Side-chain preferences of a nanobody against a class I SAM-dependent methyltransferase

A surface that mixes arginines with aromatic and aliphatic side chains poses a double problem: a binder must cover the greasy patches without stranding the neighbouring charges away from water. The site studied here, on a class I SAM-dependent methyltransferase from Pseudomonadota, was such a surface. All structures and changes in binding were computed, not measured.

Target sequence: GLTYRLPNAKFVHSGNFGGCGLEPPFPDNSFSMIYARSVIHHWAEPATGLQELCRVLDSGGRIIIHEPLADAEETALGVFNQSRSECGVTDMSTEEKFTLASLTALMHCCDLDGISWTVTRGEGLAALGCEIFIKKA

Starting nanobody, numbered sequentially rather than by an antibody scheme: QLQLVESGGGLVQAGGSLRLSCTASASVFDMGWFRQGPGKEREFVAYILWFSGSTYYADSVKGRFTISRDNAKNTLYLQMNSLKSEDTAVYYCAADDIDNDDDSDVWGKGTRVTVSS

Structure prediction before any mutation:
């Protein structure tokens, strides 16, 4: 993926977690912002991975996670995949992904002290996925 | 095969403007611009998230460059204003494809921007 680091920010791809944690490991409070896309459904231990992201996040920092959904909005998915089918490239699969409800349940199950979060389906074409927004006090 | 094609590069006087475009052959997720100046390593310029439209910029271009995209046209844009000689580089479009299982990143061949003093 497009893994890239801005000053005091971390872009995370699924391969960065080695199962349940960051590799190589980072100290507590290393980043003011973390962005991750399509990582959670690859993790063996999703709650542990989320706890690890929160550990490396600075106080006052934020995490943005974008996840395509198993229950992607039908019109949005169709539009996205139509151009890919016409070009002969791989469609977005809805298999192996979380639903909006199961991601929300995951967030409720995480033991995230000092953390606020929201899970919101995208709008328009982005309704094929959702945004998890996490803020650390 | 997923492809990215950049256009809009050229020669421009310092203080001038250019608009770069990048068209993807099919729908993709996040997109961004990178550049490589003479004798330098490739560096991040700007990035736009597919799901939210949120944008991120390198400090060296904040306030001068604007990234945008038109998802219906699978086209990414970079409006470059107040150009400086330091902006001389080959500009590359990049896209984060579906699932990103390994080296699934797609890169264009680049478009050259030369800023003359």
């Amino acid at each position: 993926g497009l893994t890239y680091r801005l000053p005091n920010a971390k872009f995370v791809h699924s391969g960065n977690f080695g199962g349940c944690g960051l590799e190589p490991p980072f100290p507590d409070n290393s980043f003011s912002m973390i962005y991750a896309r399509s990582v959670i459904h690859h993790w063996a231990e999703p709650a542990t991975g989320l706890q690890e992201l929160c550990r490396v996040l600075d106080s006052g920092g934020r995490i943005i996670i974008h996840e395509p959904l198993a229950d992607a909005e039908e019109t949005a998915l169709g539009v996205f995949n139509q151009s890919r089918s016409e070009c002969g490239v791989t469609d977005m699969s809805t298999e192996e992904k979380f639903t909006l409800a199961s991601l929300t349940a995951l967030m409720h199950c995480c033991d995230l002290d000092g953390i606020s979060w929201t899970v919101t389906r995208g709008e328009g074409l982005a309704a094929l996925g959702c945004e998890i927004f996490i803020k650390k006090a | 095969q997923l492809q990215l094609v950049e256009s809009g590069g050229g020669l421009v006087q310092a203080g001038g403007s250019l608009r770069l475009s990048c068209t993807a052959s099919a729908s993709v997720f996040d997109m961004g611009w990178f550049r490589q100046g003479p004798g330098k390593e490739r560096e991040f310029v700007a990035y736009i998230l597919w799901f939210s439209g949120s944008t991120y910029y390198a400090d060296s271009v904040k306030g001068r460059f604007t990234i945008s995209r038109d998802n219906a046209k699978n086209t990414l844009y970079l409006q470059m204003n107040s150009l400086k000689s330091e902006d001389t580089a080959v500009y590359y479009c990049a896209a984060d494809d579906i699932d990103n299982d390994d080296d699934s990143d797609v890169w264009g061949k680049g478009t050259r921007v030369t800023v003359s003093s």

The first candidate changed Y to I at position 47 and A to S at position 94. Both old residues touched target L2, and Y47 also reached target F11. Predicted affinity fell. The nanobody shifted, its I47 met target Y35, and its S94 found no lasting partner, suggesting a cost for uncovering the hydrophobic L2.

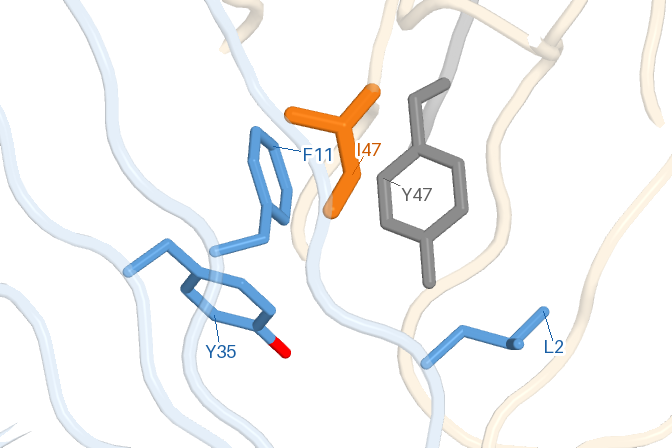
Y to I at position 47, with the old side chain gray, the new one orange, and target L2, F11 and Y35 blue. Only one of the repeated predictions is pictured each time, with dashes for its possible hydrogen bonds; some don't hold up in repeat predictions, and the text doesn't count them.

Next came D to G at position 30 and L to I at position 49. Binder D30 had hydrogen-bonded to target Y35 and formed a salt bridge with target R37, while L49 lay against target Y35 and H66. The pair was predicted to be harmful. In a shifted pose, glycine held no stable contact and isoleucine kept only H66. Losing the carboxylate was a plausible cause, though not an isolated one.

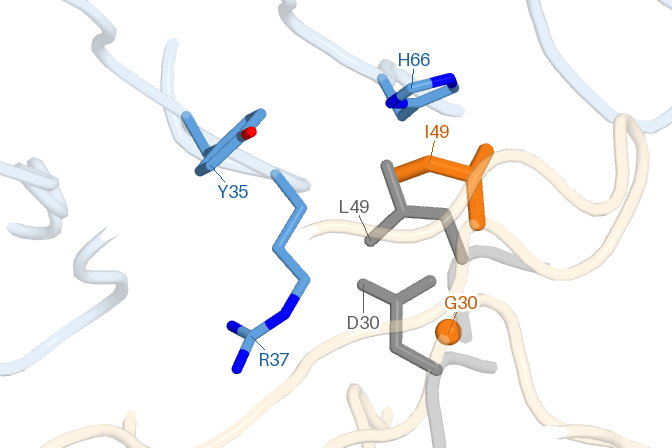
D to G at position 30 and L to I at position 49, with target Y35, R37 and H66.

The third candidate changed V to T at position 28, which grazed target F80 and R84, and I to E at position 98, which grazed target R84, T90 and M92. Predicted affinity rose, and this became the running best. Both new residues remained peripheral, but binder A26 gained target V89 and binder D96 gained a backbone hydrogen bond to target R37. Glutamate, now near R37, may have suited the local positive charge.

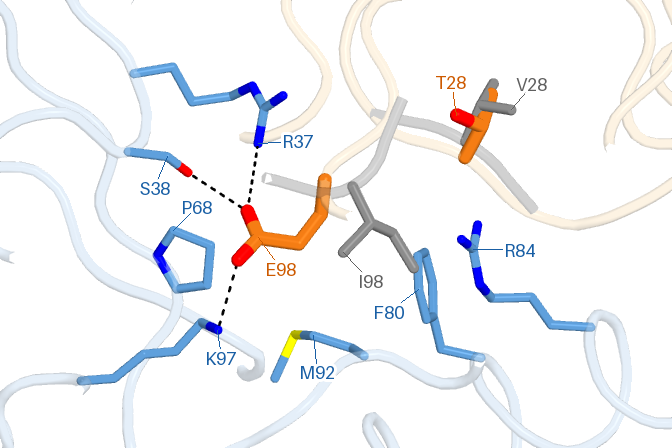
V to T at position 28 and I to E at position 98, with target R37, F80, R84 and M92.

On that background, F to R at position 29 was paired with E to R at position 98. The phenylalanine had nestled among target R37, P68, F80 and M92, and the glutamate had brushed target R37, S38 and M92. Predicted affinity fell sharply. The complex could not be modelled reliably, so repulsion from target R37 was only a possible explanation.

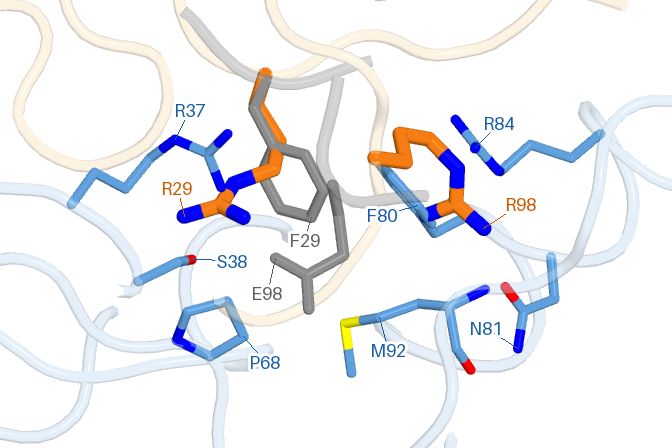
F to R at position 29 and E to R at position 98, laid onto the earlier pose beside target R37, F80 and R84.

Another candidate combined S to E at position 27 with F to L at position 29. Besides its backbone bonds, the serine had hydrogen-bonded to target S83, and both residues had touched target F80. These edits were predicted to be harmful. Glutamate kept the backbone bonds but lost the additional one, and leucine fell short of target P68 and M92. Either loss could have mattered.

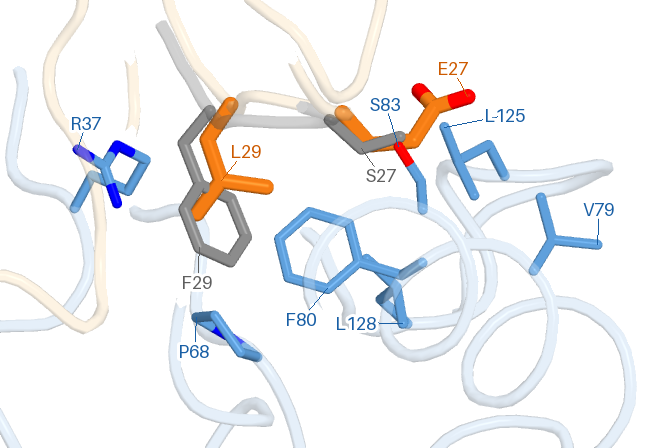
S to E at position 27 and F to L at position 29, with target R37, P68, F80 and S83.

The sixth candidate changed D to P at position 30, the partner of target Y35 and R37, and S to Y at position 104, which had no regular partner. A large fall in predicted affinity followed, with no dependable pose. Proline removed the charge and may also have distorted the loop, although the tyrosine could have contributed.

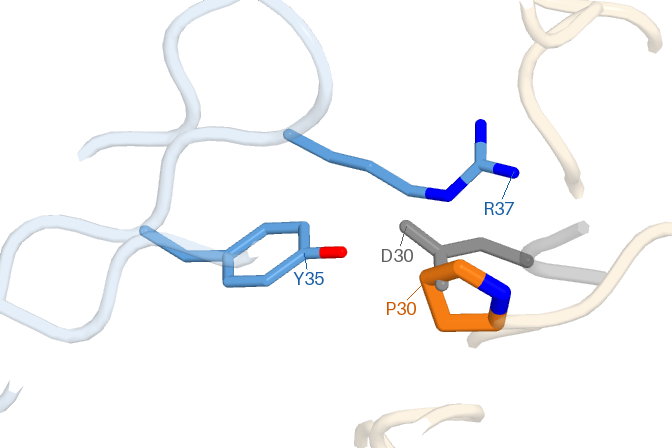
D to P at position 30, with target Y35 and R37.

F to P at position 29 was then combined with E to R at position 98, again replacing two neighbours of target R37 and M92. The combination was predicted to be very harmful, and the nanobody's placement was uncertain. Since this arginine appeared only alongside loss of the ring, their effects could not be separated.

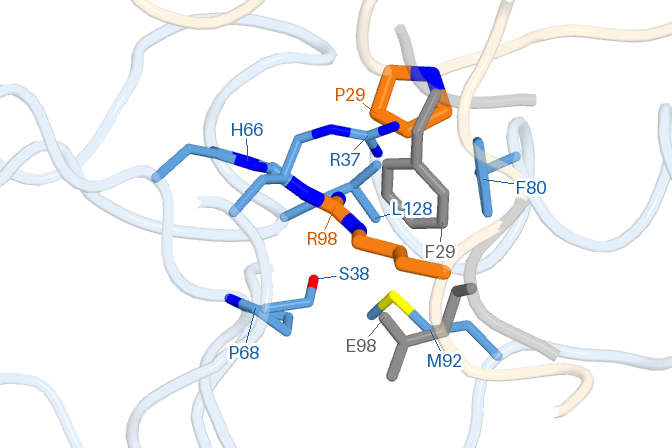
F to P at position 29 and E to R at position 98, with target R37, P68, F80 and M92.

The same two neighbours of target R37 and M92 were next changed from F to L at position 29 and from E to V at position 98. This was predicted to be harmless, though no improvement, and the running best stood. Leucine retained target R37 and F80, while valine settled against target F80 and M92, perhaps replacing some of the ring's packing.

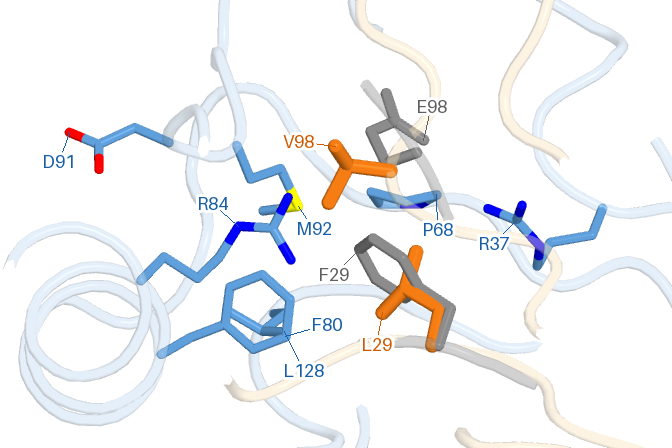
F to L at position 29 and E to V at position 98, with target R37, P68, F80 and M92.

The ninth candidate changed T to A at position 28, in light contact with target F80 and R84, and D to F at position 99, salt-bridged to R84. Predicted affinity fell steeply. Alanine made no persistent contact, phenylalanine met target M92, and binder S27 lost its backbone bond to target S83. The added packing apparently could not repay the lost polar interactions.

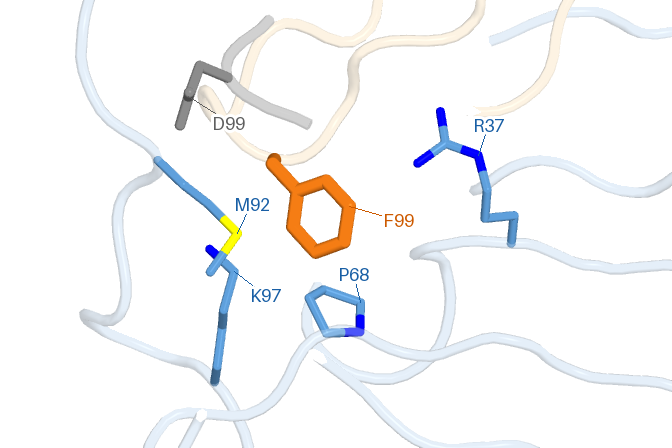
D to F at position 99, with the old binder laid onto the new pose near target R37, P68, M92 and K97.

Those two residues beside target R84 were also changed from T to Q at position 28 and from D to Y at position 99. The predicted harm was large. They reached target C87 and V89 respectively, but the nanobody moved and its A26 and S27 lost packing. Both candidates lacking the aspartate thus fared badly, consistent with a useful charge there, although both also altered position 28.

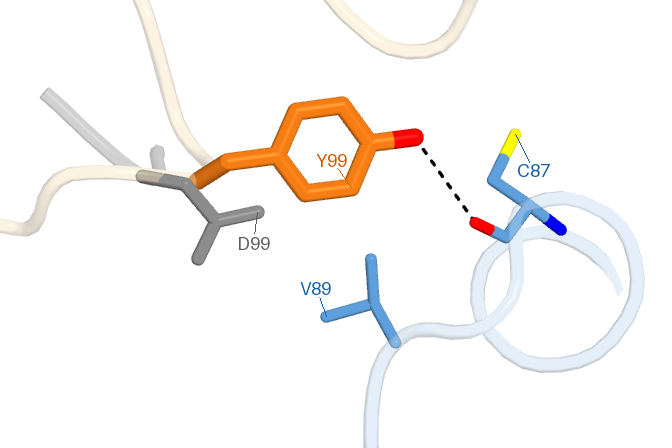
D to Y at position 99, with the old binder laid onto the new pose near target C87 and V89.

The following candidate changed W to F at position 50, which rested on target A126 and L128, and D to T at position 96, which held target R37 through a salt bridge and a backbone hydrogen bond. Predicted affinity rose, making this the running best. In an altered pose, phenylalanine contacted target F80, L125, A126 and L128, threonine only skimmed the surface, and binder Q1 gained a backbone hydrogen bond with target C87. The smaller ring may have fitted the hydrophobic patch better, but neither edit was tested alone.

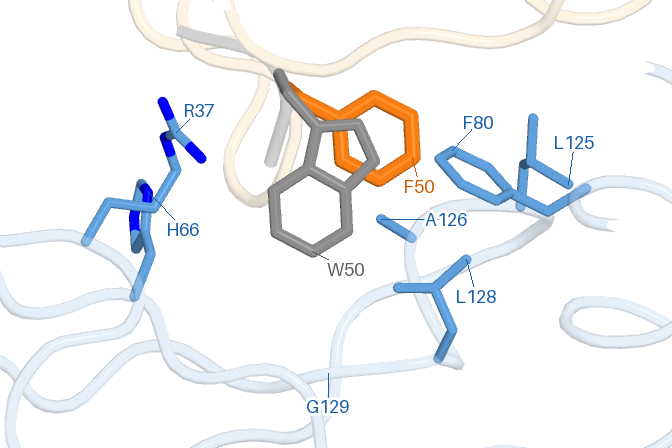
W to F at position 50, with target F80, L125, A126 and L128.

From there, F to L at position 29 accompanied N to D at position 100. Both old residues had lain against target R37, the ring also against target F80 and M92. Predicted affinity fell a long way. Leucine kept the same partners, whereas aspartate left R37 and only grazed target H42. These modest contact changes did not explain so large a fall.

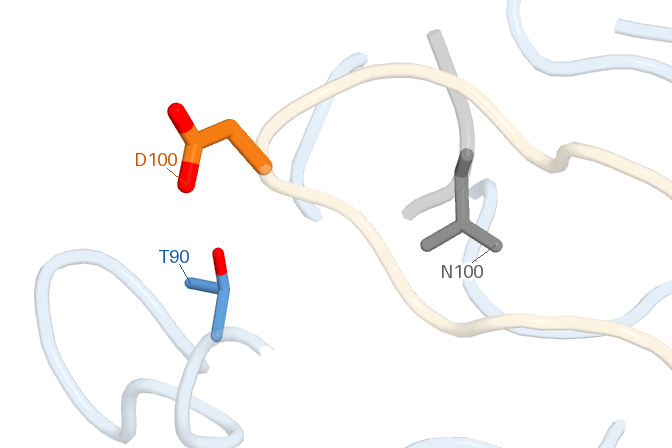
N to D at position 100, with the old binder laid onto the new pose near target T90.

The thirteenth candidate changed F to I at position 29, in that same cluster, and D to I at position 103, which brushed target G1. It was predicted to be strongly harmful. The pose moved, binder I29 lost target M92, and binder I103 met target S38. A branched side chain may have been a poor substitute for the flat ring, or the lost charge may have mattered.

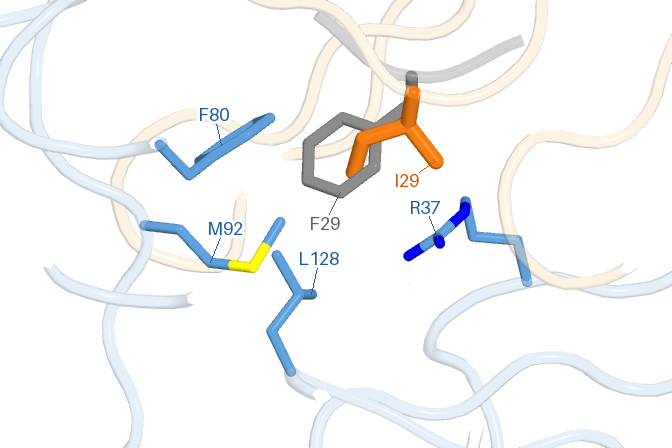
F to I at position 29, with target R37, F80, M92 and L128.

E to W at position 98 and D to L at position 103 replaced acids in faint contact with target R37 and G1, respectively. Predicted affinity fell heavily. Tryptophan spread over target F80, S83 and R84 and leucine found no firm partner, while the nanobody shifted and lost contacts with target R5, P7 and C87. The bulky ring may have gained its foothold at the expense of the wider interface.

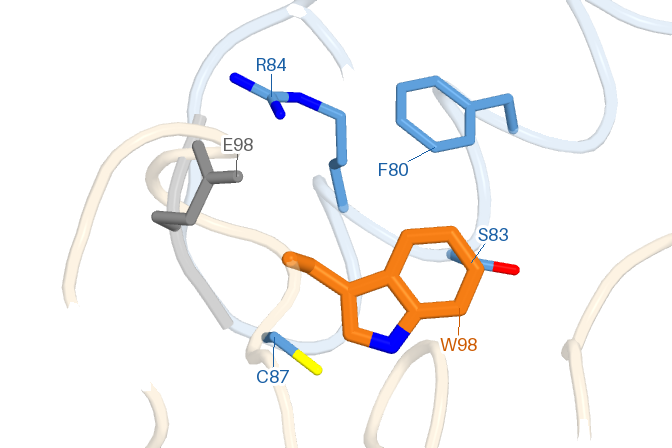
E to W at position 98, with the old binder laid onto the new pose near target F80, S83, R84 and C87.

A further candidate changed D to S at position 103, near target G1, and D to I at position 105, which touched target L2 and formed a salt bridge with target R5. The edits were predicted to be harmful. Serine held no lasting contact and isoleucine lay against target Y4, probably a poor exchange for the ion pair.

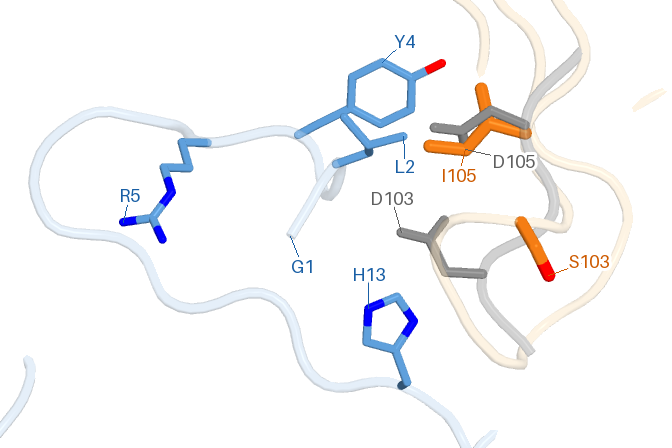
D to S at position 103 and D to I at position 105, with target G1, L2, Y4 and R5.

The best design overall carried V to T at position 28, W to F at position 50, D to T at position 96 and I to E at position 98. Its predicted affinity was far above that of the start, and its interface was modelled with confidence.

Final sequence: QLQLVESGGGLVQAGGSLRLSCTASASTFDMGWFRQGPGKEREFVAYILFFSGSTYYADSVKGRFTISRDNAKNTLYLQMNSLKSEDTAVYYCAATDEDNDDDSDVWGKGTRVTVSS

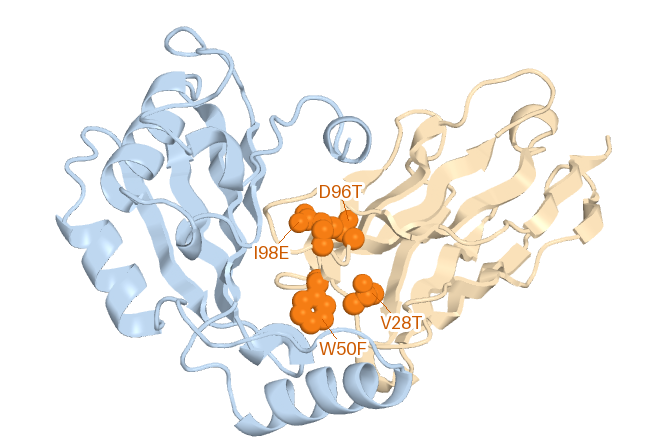
The final complex, with the target pale blue, the binder pale orange and the side chains that differ from the start as orange spheres.

Overall, the predictions favored hydrophobic packing bordered by acids. Binder F29, F50 and F51 covered the target surface around R37, F80 and L128, with leucine tolerated at position 29 only alongside V98. Binder D30, D97 and D105 paired with target R37, R84 and R5, respectively. Binder S27 made backbone bonds to target S83 and R84, binder L49 covered target Y35 and H66, and the binder's aromatic F34, F44, Y47, Y56 and W107 lined the target's N-terminal segment.

Because edits came in pairs, the warnings applied to combinations. The predictions disfavored those that put proline at binder position 29 or 30, placed arginine near target R37, or traded the acids at binder positions 98, 99, 103 and 105 for large hydrophobic side chains. Negative charge was not favored everywhere, however: the best design had given up D96, and the candidates that added an acid at position 27 or 100 lost predicted affinity.